# Nanobody substitutions against ribosomal RNA small subunit methyltransferase E

The target is ribosomal RNA small subunit methyltransferase E from Bacillales: MQRYFVKPEQMTENDVVITGEDVKHISKVVRLEPGSHIECLNNQGRRTHCRIRSVDKESVAADILEDIESSPELPVYAAVAQALIKGDNLDLVVQKGTELGARSFLLFAAGRSVVKWDSSKVEKKLQRLRKIAKEAAEQSGRQYIPDISYYASTRDMMEEASTYEASLYLDEETAKSGEHHAAADIFSSRPASILALIGPEGGISRDEAQALDQSGCRPVSLGPRILRSESASLYFLSALSYHYEILR

The starting nanobody, numbered sequentially rather than by an antibody scheme: AVQLQASGGGFVQPGGSLRLSCAASGFTRDVQLAGWFRQAPGKEREFVSAIVLYKDTTYYADSVKGRFTISRDNSKNTVYLQMNSLRAEDTATYYCAARPPGGGFGEDYDYWGQGTQVTVSS

Co-folded model of the target and the binder:
Amino acid sequence: MQRYFVKPEQMTENDVVITGEDVKHISKVVRLEPGSHIECLNNQGRRTHCRIRSVDKESVAADILEDIESSPELPVYAAVAQALIKGDNLDLVVQKGTELGARSFLLFAAGRSVVKWDSSKVEKKLQRLRKIAKEAAEQSGRQYIPDISYYASTRDMMEEASTYEASLYLDEETAKSGEHHAAADIFSSRPASILALIGPEGGISRDEAQALDQSGCRPVSLGPRILRSESASLYFLSALSYHYEILR
Amino acid sequence: AVQLQASGGGFVQPGGSLRLSCAASGFTRDVQLAGWFRQAPGKEREFVSAIVLYKDTTYYADSVKGRFTISRDNSKNTVYLQMNSLRAEDTATYYCAARPPGGGFGEDYDYWGQGTQVTVSS
Repeated sequence: MQRYFVKPEQMTENDVVITGEDVKHISKVVRLEPGSHIECLNNQGRRTHCRIRSVDKESVAADILEDIESSPELPVYAAVAQALIKGDNLDLVVQKGTELGARSFLLFAAGRSVVKWDSSKVEKKLQRLRKIAKEAAEQSGRQYIPDISYYASTRDMMEEASTYEASLYLDEETAKSGEHHAAADIFSSRPASILALIGPEGGISRDEAQALDQSGCRPVSLGPRILRSESASLYFLSALSYHYEILR
Repeated sequence: AVQLQASGGGFVQPGGSLRLSCAASGFTRDVQLAGWFRQAPGKEREFVSAIVLYKDTTYYADSVKGRFTISRDNSKNTVYLQMNSLRAEDTATYYCAARPPGGGFGEDYDYWGQGTQVTVSS
């Protein structure tokens, strides 16, 4: 069954109107017709089973048959603060991180990031990544499209991290020391929200690590092996899912 | 869906005090900041105060610092705004709002309650 996210104002108690690029997807790609069944989501937690009423050139109208009550969402608000990395790998983080249950991606220009975004092009890059997240959320059956934001420095991103109950960053020195239990201890405390900061290929600088420590962000490892930046973010989300959804 | 209801408004003389309450249907994992906003007739809505529900971190607009105190009681799913040393300029409809973590403390709130009127007049 096809899934389409709409803006909250496009969904009423009893019906939904779909507009924009999804209209061509419905009418020309999937070729759905009046009477066809779809799911519509308002990106505010409402998921509905709908029947298409009409397919017009610029809109699709559907009637809401019932609300779908089961939730595929992680029981924790999980955010990935991802330092800028090569575009193909960043796309992977957003696509697969959405599939794995991330609720937010905070992209930031770390001191050691090799990748730099021209300030005039930031919005275009974000729009492309948001489309990737929307498609991944639809395909994986999420109730929310992860939010994607950009920060020009680690300091700017850390100010936003202050609103999370738990914050951690992946630290090579902690991994080398053999300490591997801090992340599990944090997960076991079952915070309402958790942010994991993952550095660029060159890692988090000493000055950045000191600032993170002073802000209450805890250094952790994700085991004894060194993970690439994009692998670390996906591993973190997988470990969260295992801890909250699989482990008894 | 999160439902919010603000109450406790009323008439008070300058220098007086009021305590507003915002009752929520629940503090879910998706609702981790709560805030107060106000709107006087003919003016735009403005930020007053916010609290991070799971850390007790608080924020205040400069115009209310030292006079207003935000607090919470998670067992009652309620946020409070204690307003002291009230001035005529504090006259407004007060709204409570909530949002997930991240973003600016005075912006992008997802859930809004009905307002409660505060009138400060001699």

All structures and effects on binding here are computed, and none has been measured experimentally.

## 1. R29->K/P100->G/G102->I

The binder bearing R29->K/P100->G/G102->I is predicted to stick far worse than the parent sequence, meaning the best design so far. In the parent, CDR1 residue R29 rests against target P75 and V76. In CDR3, P100 lies against target Y77, and the G102 backbone hydrogen-bonds to target T163. The candidate has no reliable placement, so its contacts are unknown, but removing a proline and replacing a glycine could reshape CDR3.

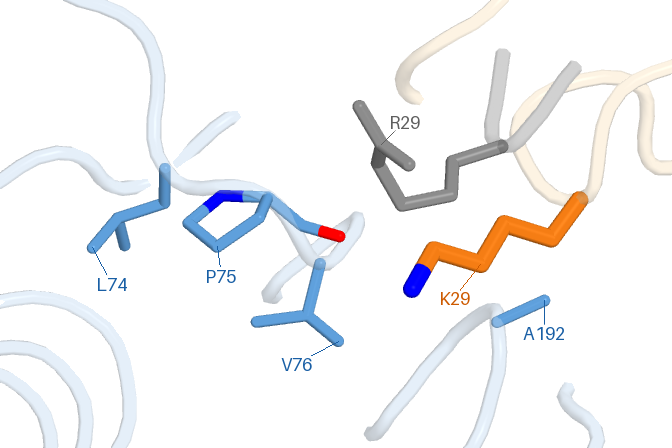
R29->K laid onto the parent's pose near target P75 and V76, with the old side chain gray, the new one orange and target residues blue. Each close-up shows one of several predicted models, with close polar atoms joined by dashes; the description keeps to bonds found in a majority of the models.

## 2. Q32->V/V52->Y/Y59->Q

After Q32->V/V52->Y/Y59->Q, the binder is expected to hold on far more loosely than the parent sequence. Its Q32 in CDR1 originally hydrogen-bonds to target S193 and the A192 backbone, while V52 and Y59 in CDR2 meet target T163 and graze S162, respectively. No clear binding mode emerges, perhaps because valine lacks glutamine's bonding groups or tyrosine crowds target T163.

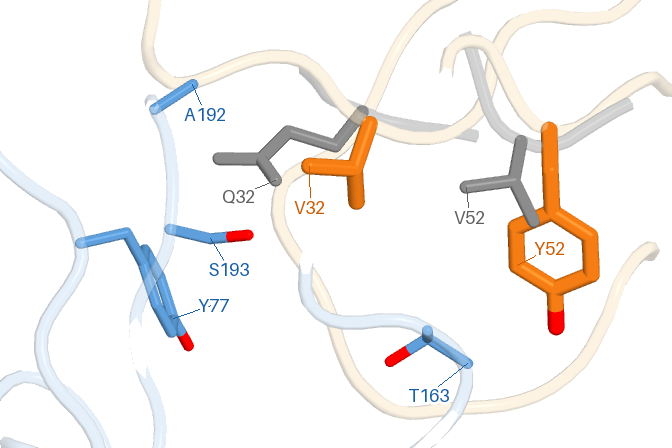
Q32->V/V52->Y beside target Y77, T163, A192 and S193.

## 3. D30->W/Y54->N/P101->V

The computed verdict on D30->W/Y54->N/P101->V is reduced binding. In the parent, D30 forms a salt bridge with target R103 and a hydrogen bond with target Y144. Binder Y54 leans on target E165 and A192, and binder P101 nestles among target Y77, T163 and Y164. Tryptophan cannot keep the salt bridge, but the new pose is uncertain and any of the three could be responsible.

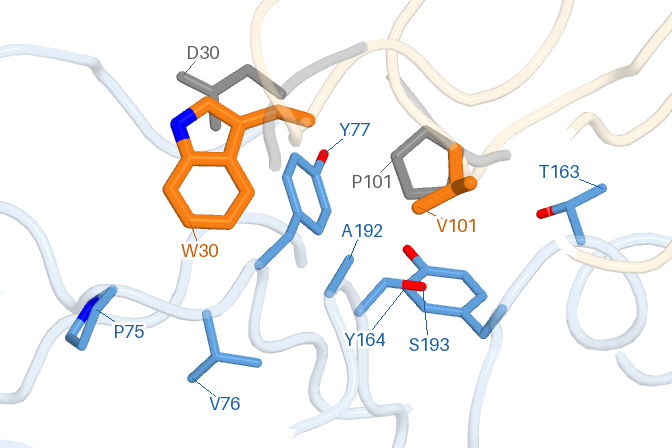
D30->W/P101->V near target P75, Y77, T163 and Y164.

## 4. K55->N/P101->M/F105->H

Next is K55->N/P101->M/F105->H, modeled as a far looser binder than the parent sequence. The parent's K55 hydrogen-bonds to the target backbone at S162 and Y164, while its F105 has no stable partner. The candidate cannot be placed dependably. Asparagine may be too short to replace lysine, and methionine may fit against target Y77 less well than the compact proline ring.

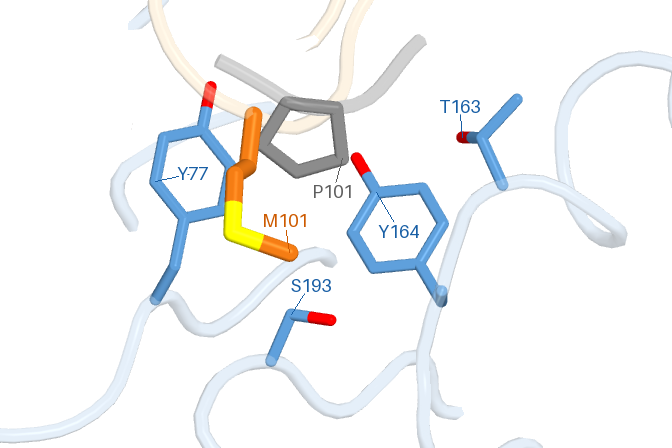
P101->M among target Y77, T163, Y164 and S193.

## 5. Q32->W/Y59->L/F105->T

The Q32->W/Y59->L/F105->T candidate performs far worse than the parent sequence in the prediction. Of these binder positions, only 32 makes substantial contacts in the parent, with target A192 and S193. A bulky indole there is a plausible problem, though no trustworthy pose confirms it. The starting design remains the parent.

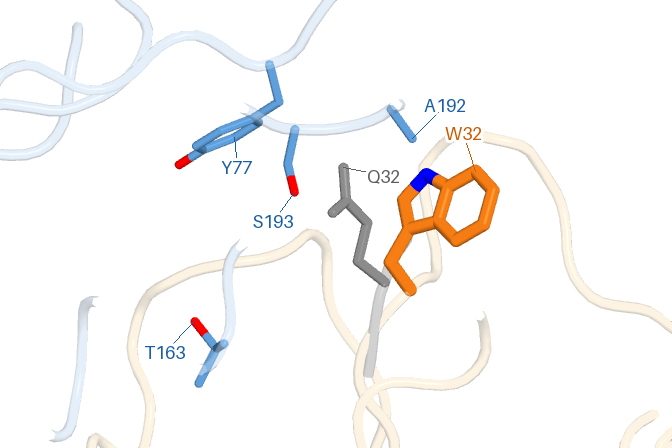
Q32->W beside target Y77, T163, A192 and S193.

## 6. Q32->N/V52->N/G106->R

The binder bearing Q32->N/V52->N/G106->R is predicted to stick far better than the parent sequence. The pose shifts, and binder position 32 leaves target A192 and S193 to hydrogen-bond with the backbone of target T163. Binder N52 bonds to that backbone too, where valine only supplied packing. In CDR3, R106 forms a salt bridge with target E159, where glycine had no lasting contact.

Binder Y59 also gains a bond to the target S162 backbone, and binder P101 and F105 meet target S193 and E159, respectively. In exchange, binder D30 loses target R103 and Y144, and binder R29 leaves target P75. Short amides and a positive charge appear to suit this acidic helix with its accessible backbone, though their shares cannot be separated. All three substitutions carry forward.

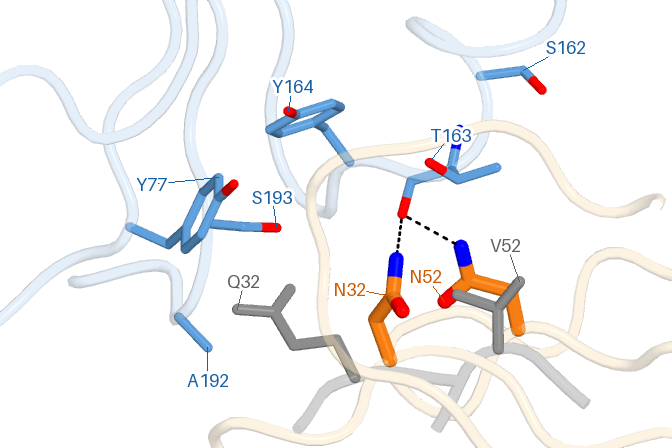
Q32->N/V52->N around target S162, T163, Y164 and A192.

## 7. R29->T/Y54->N/Y59->D

After R29->T/Y54->N/Y59->D, the modeled binder holds on far more loosely than the new parent sequence. In that parent, R29 bonds to the target R190 backbone, Y54 covers target E165 and A192, and Y59 bonds to target S162. The candidate's pose is unresolved. Shorter side chains may miss these partners, and aspartate adds negative charge near an acidic surface.

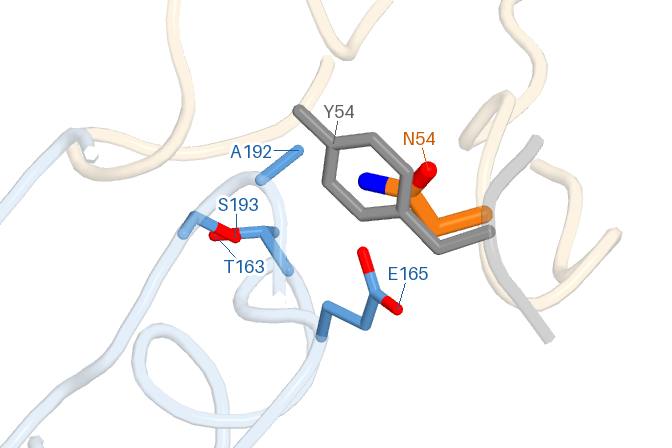
Y54->N near target T163, E165, A192 and S193.

## 8. N52->V/Y54->H/G103->Y

For N52->V/Y54->H/G103->Y, the predicted verdict is greatly reduced binding. Restoring valine removes the binder amide that bonds to target T163, and histidine changes the ring lying against target E165. Tyrosine may also distort CDR3 at G103, whose backbone bonds to target E160. Without a credible pose, the cause stays open.

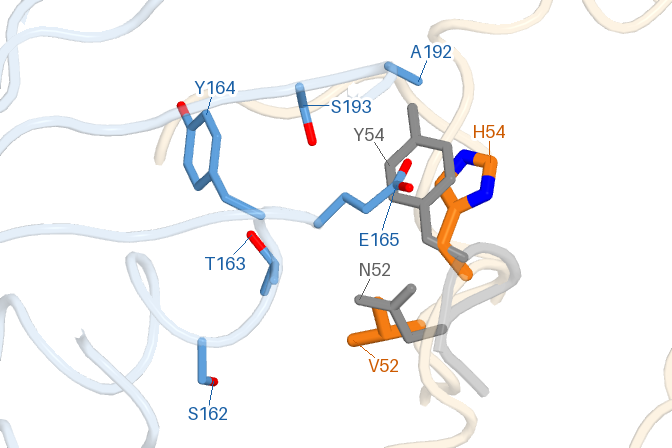
N52->V/Y54->H beside target S162, T163, E165 and A192.

## 9. R29->K/P101->R/G103->L

Here the candidate is R29->K/P101->R/G103->L, computed to be a far looser binder than the parent sequence. The parent's P101 sits against target Y77 and S193, and its G103 brings the loop backbone up to target E160. Larger residues might obstruct that approach, while lysine may not reproduce arginine's bond to target R190. No dependable geometry is available to check this.

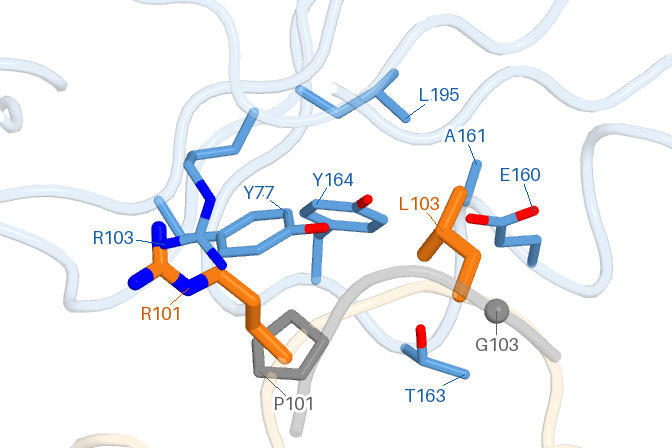
P101->R/G103->L laid onto the parent's pose near target Y77, R103, E160 and Y164.

## 10. N52->Y/G103->R/G104->H

Against the target, N52->Y/G103->R/G104->H is expected to perform far worse than the parent sequence. The binder gives up the N52 amide that engages target T163, plus two glycines at target E160, one bonded and one only brushing it. The complex is poorly defined, and lost bonding or crowding could each explain the result.

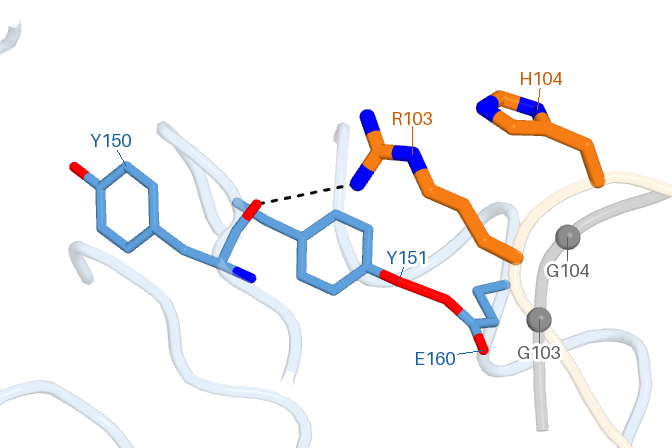
G103->R/G104->H near target Y150, Y151 and E160.

## 11. Y54->N/P100->I/G104->H

The binder bearing Y54->N/P100->I/G104->H is predicted to stick far better than the parent sequence. Where glycine only skimmed target E160, binder H104 lies against target S149 and Y151 and hydrogen-bonds to the Y150 backbone. A flat, polar ring seems well suited to this strand. Binder N54 keeps target E165 but lets go of A192. Binder I100 just grazes target R103, replacing a proline that no longer had a regular partner.

Elsewhere, binder R99 gains a salt bridge with target E160, and binder K55 and Y59 settle against target E165 and T163, respectively. Binder P101 loses target S193, and the binder's G103 backbone trades target E160 for D147 and Y151.

All three substitutions carry forward. Y54->N and G104->H both appeared in losing candidates, so a poor combination need not condemn each member.

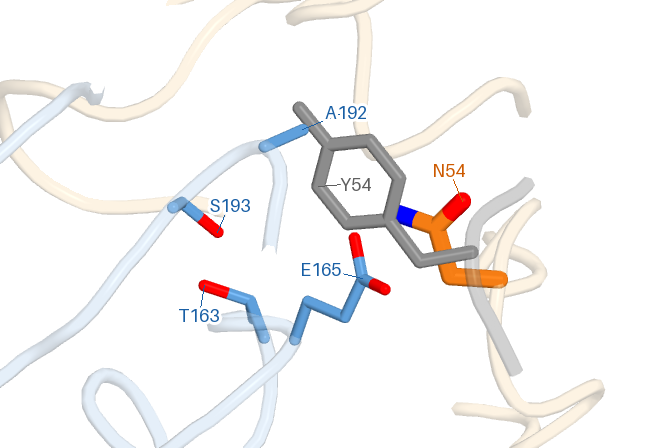
Y54->N alongside target T163, E165, A192 and S193.

## 12. L33->E/G103->Q/F105->S

After L33->E/G103->Q/F105->S, the binder's predicted hold is far looser than that of the parent sequence. In the parent, L33 contacts target T163, while F105 spreads over target E159, E160 and T163. The candidate finds no convincing pose. Serine removes the aromatic surface, glutamate may be repelled by the acidic helix, and glutamine could disturb the loop's backbone bonds.

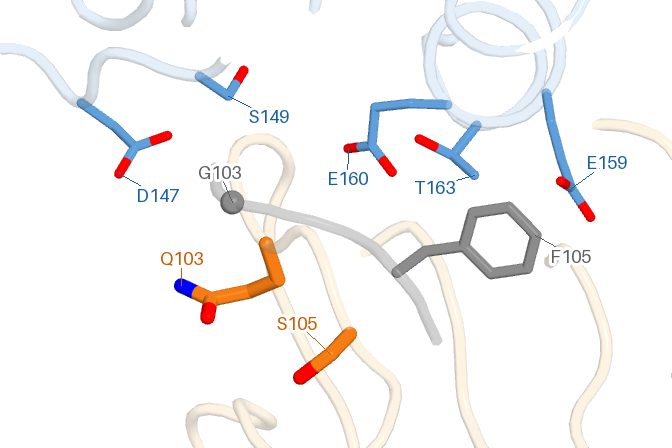
G103->Q/F105->S near target D147, E159, E160 and T163.

## 13. T28->N/V31->I/D56->G

The modeled verdict on T28->N/V31->I/D56->G is essentially unchanged binding. None of these binder positions consistently touches the target before or after. Binder R29 moves its hydrogen bond from target R190 to P75, and binder D30 picks up target Y77 and a salt bridge with R103. Meanwhile, binder Y59 and H104 lose their packing against target T163 and S149, respectively. Gains and losses may cancel, and the parent sequence stays.

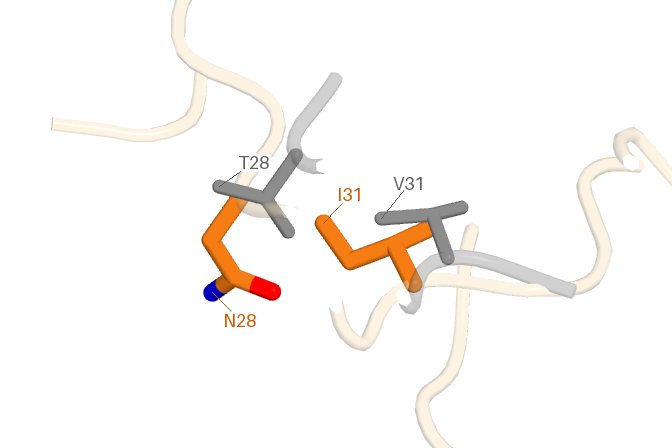
T28->N/V31->I, with no target residue close enough to be drawn.

## 14. N32->Y/N54->H/P101->V

With N32->Y/N54->H/P101->V, the result is a far looser predicted binder than the parent sequence. The parent's N32 hydrogen-bonds to target T163, and its N54 adjoins target E165. Its P101 fits against target Y77 and Y164, with a backbone bond to Y77. The new arrangement is uncertain, but losing the small amide at 32 or the rigid ring at 101 could unsettle these contacts.

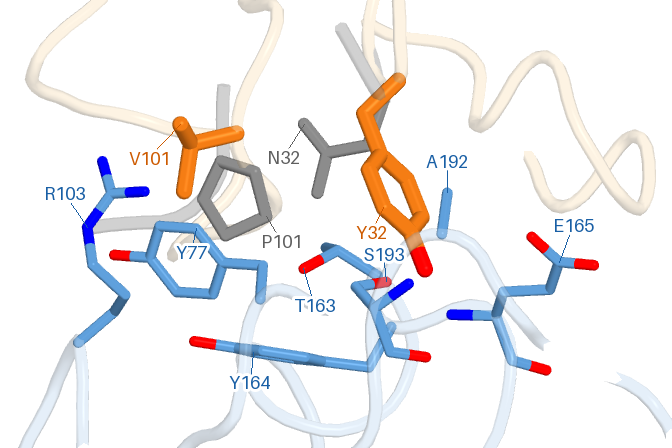
N32->Y/P101->V laid onto the parent's pose near target Y77, T163 and Y164.

## 15. Y59->S/I100->W/G102->F

The Y59->S/I100->W/G102->F candidate is computed to perform far worse than the parent sequence. Serine probably cannot span target S162 and T163 as binder Y59 does. Binder I100 lightly touches target R103, and binder G102 skims target Y77, S104, D147 and Y164. Light contact need not mean spare room, so two large rings may crowd the site, although the candidate has no reliable pose to show it.

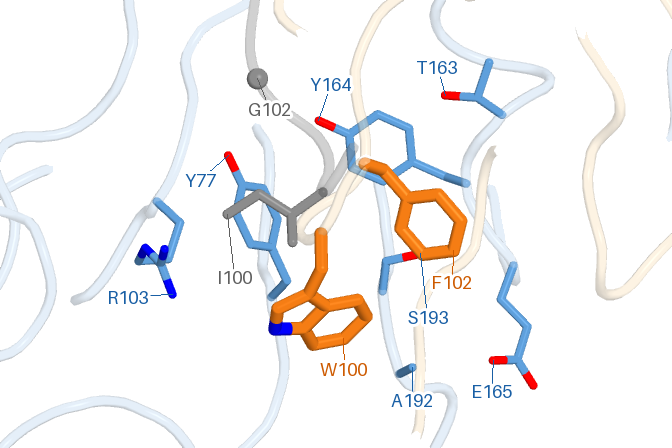
I100->W/G102->F laid onto the parent's pose near target Y77, R103 and Y164.

## 16. V31->I/D56->G/H104->R

The binder bearing V31->I/D56->G/H104->R is expected to stick far worse than the parent sequence. Binder R104 only brushes target Y151 and E160, giving up histidine's packing and its bond to target Y150. Binder R99 gains a bond to target T163, but binder Y59 loses that residue and binder R29 loses target R190. The other two substitutions make no lasting contacts and were tolerated in candidate 13, so H104->R is the likely cause.

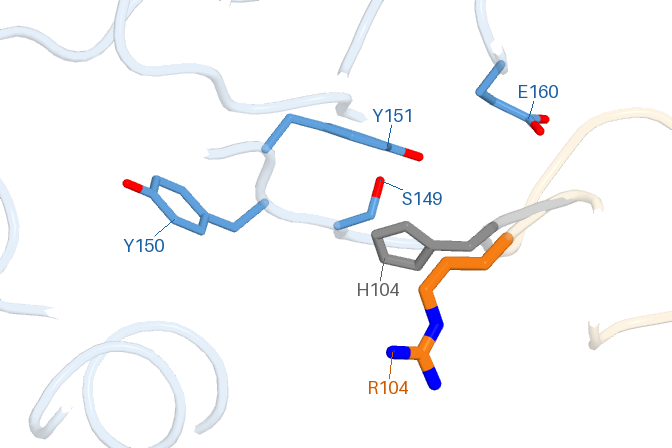
H104->R beside target S149, Y150, Y151 and E160.

## What the predictions favor

The best design is candidate 11, carrying Q32->N/V52->N/Y54->N/P100->I/G104->H/G106->R and predicted to bind far better than the start: AVQLQASGGGFVQPGGSLRLSCAASGFTRDVNLAGWFRQAPGKEREFVSAINLNKDTTYYADSVKGRFTISRDNSKNTVYLQMNSLRAEDTATYYCAARIPGGHFREDYDYWGQGTQVTVSS

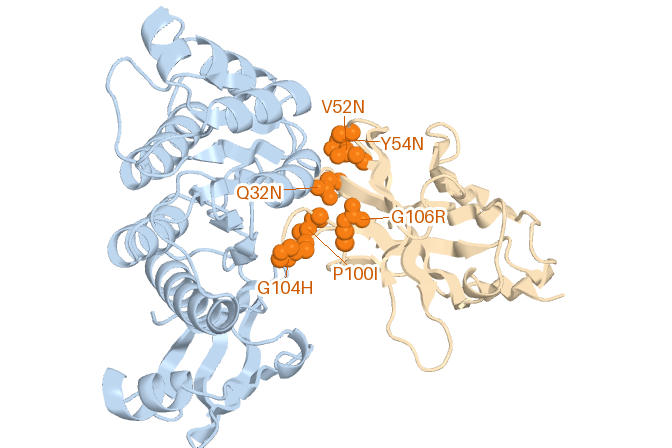
The final complex, with the target pale blue, the binder pale orange and side chains that differ from the start as orange spheres.

The predictions favor a binder that surrounds the target helix from E159 to T163. Short amides at binder positions 32 and 52 bond to its backbone, with K55 bonding at its end. Binder arginines at 99 and 106 pair with its glutamates, while L33, Y59 and F105 supply hydrophobic and aromatic packing. At the edge, binder R29 reaches target R190 and A192, and binder N54 meets target E165.

In CDR3, the favored pattern is proline at 101 against target Y77 and Y164, glycines at 102 and 103 for close approach, and histidine at 104 along target S149 to Y151.

The predictions argue against large aromatics at binder positions 32 and 52, bulkier residues at 101 to 103, arginine at 104, and new negative charges facing the helix. Because every candidate combines substitutions, these preferences are inferences, with histidine over arginine at 104 the closest to being isolated.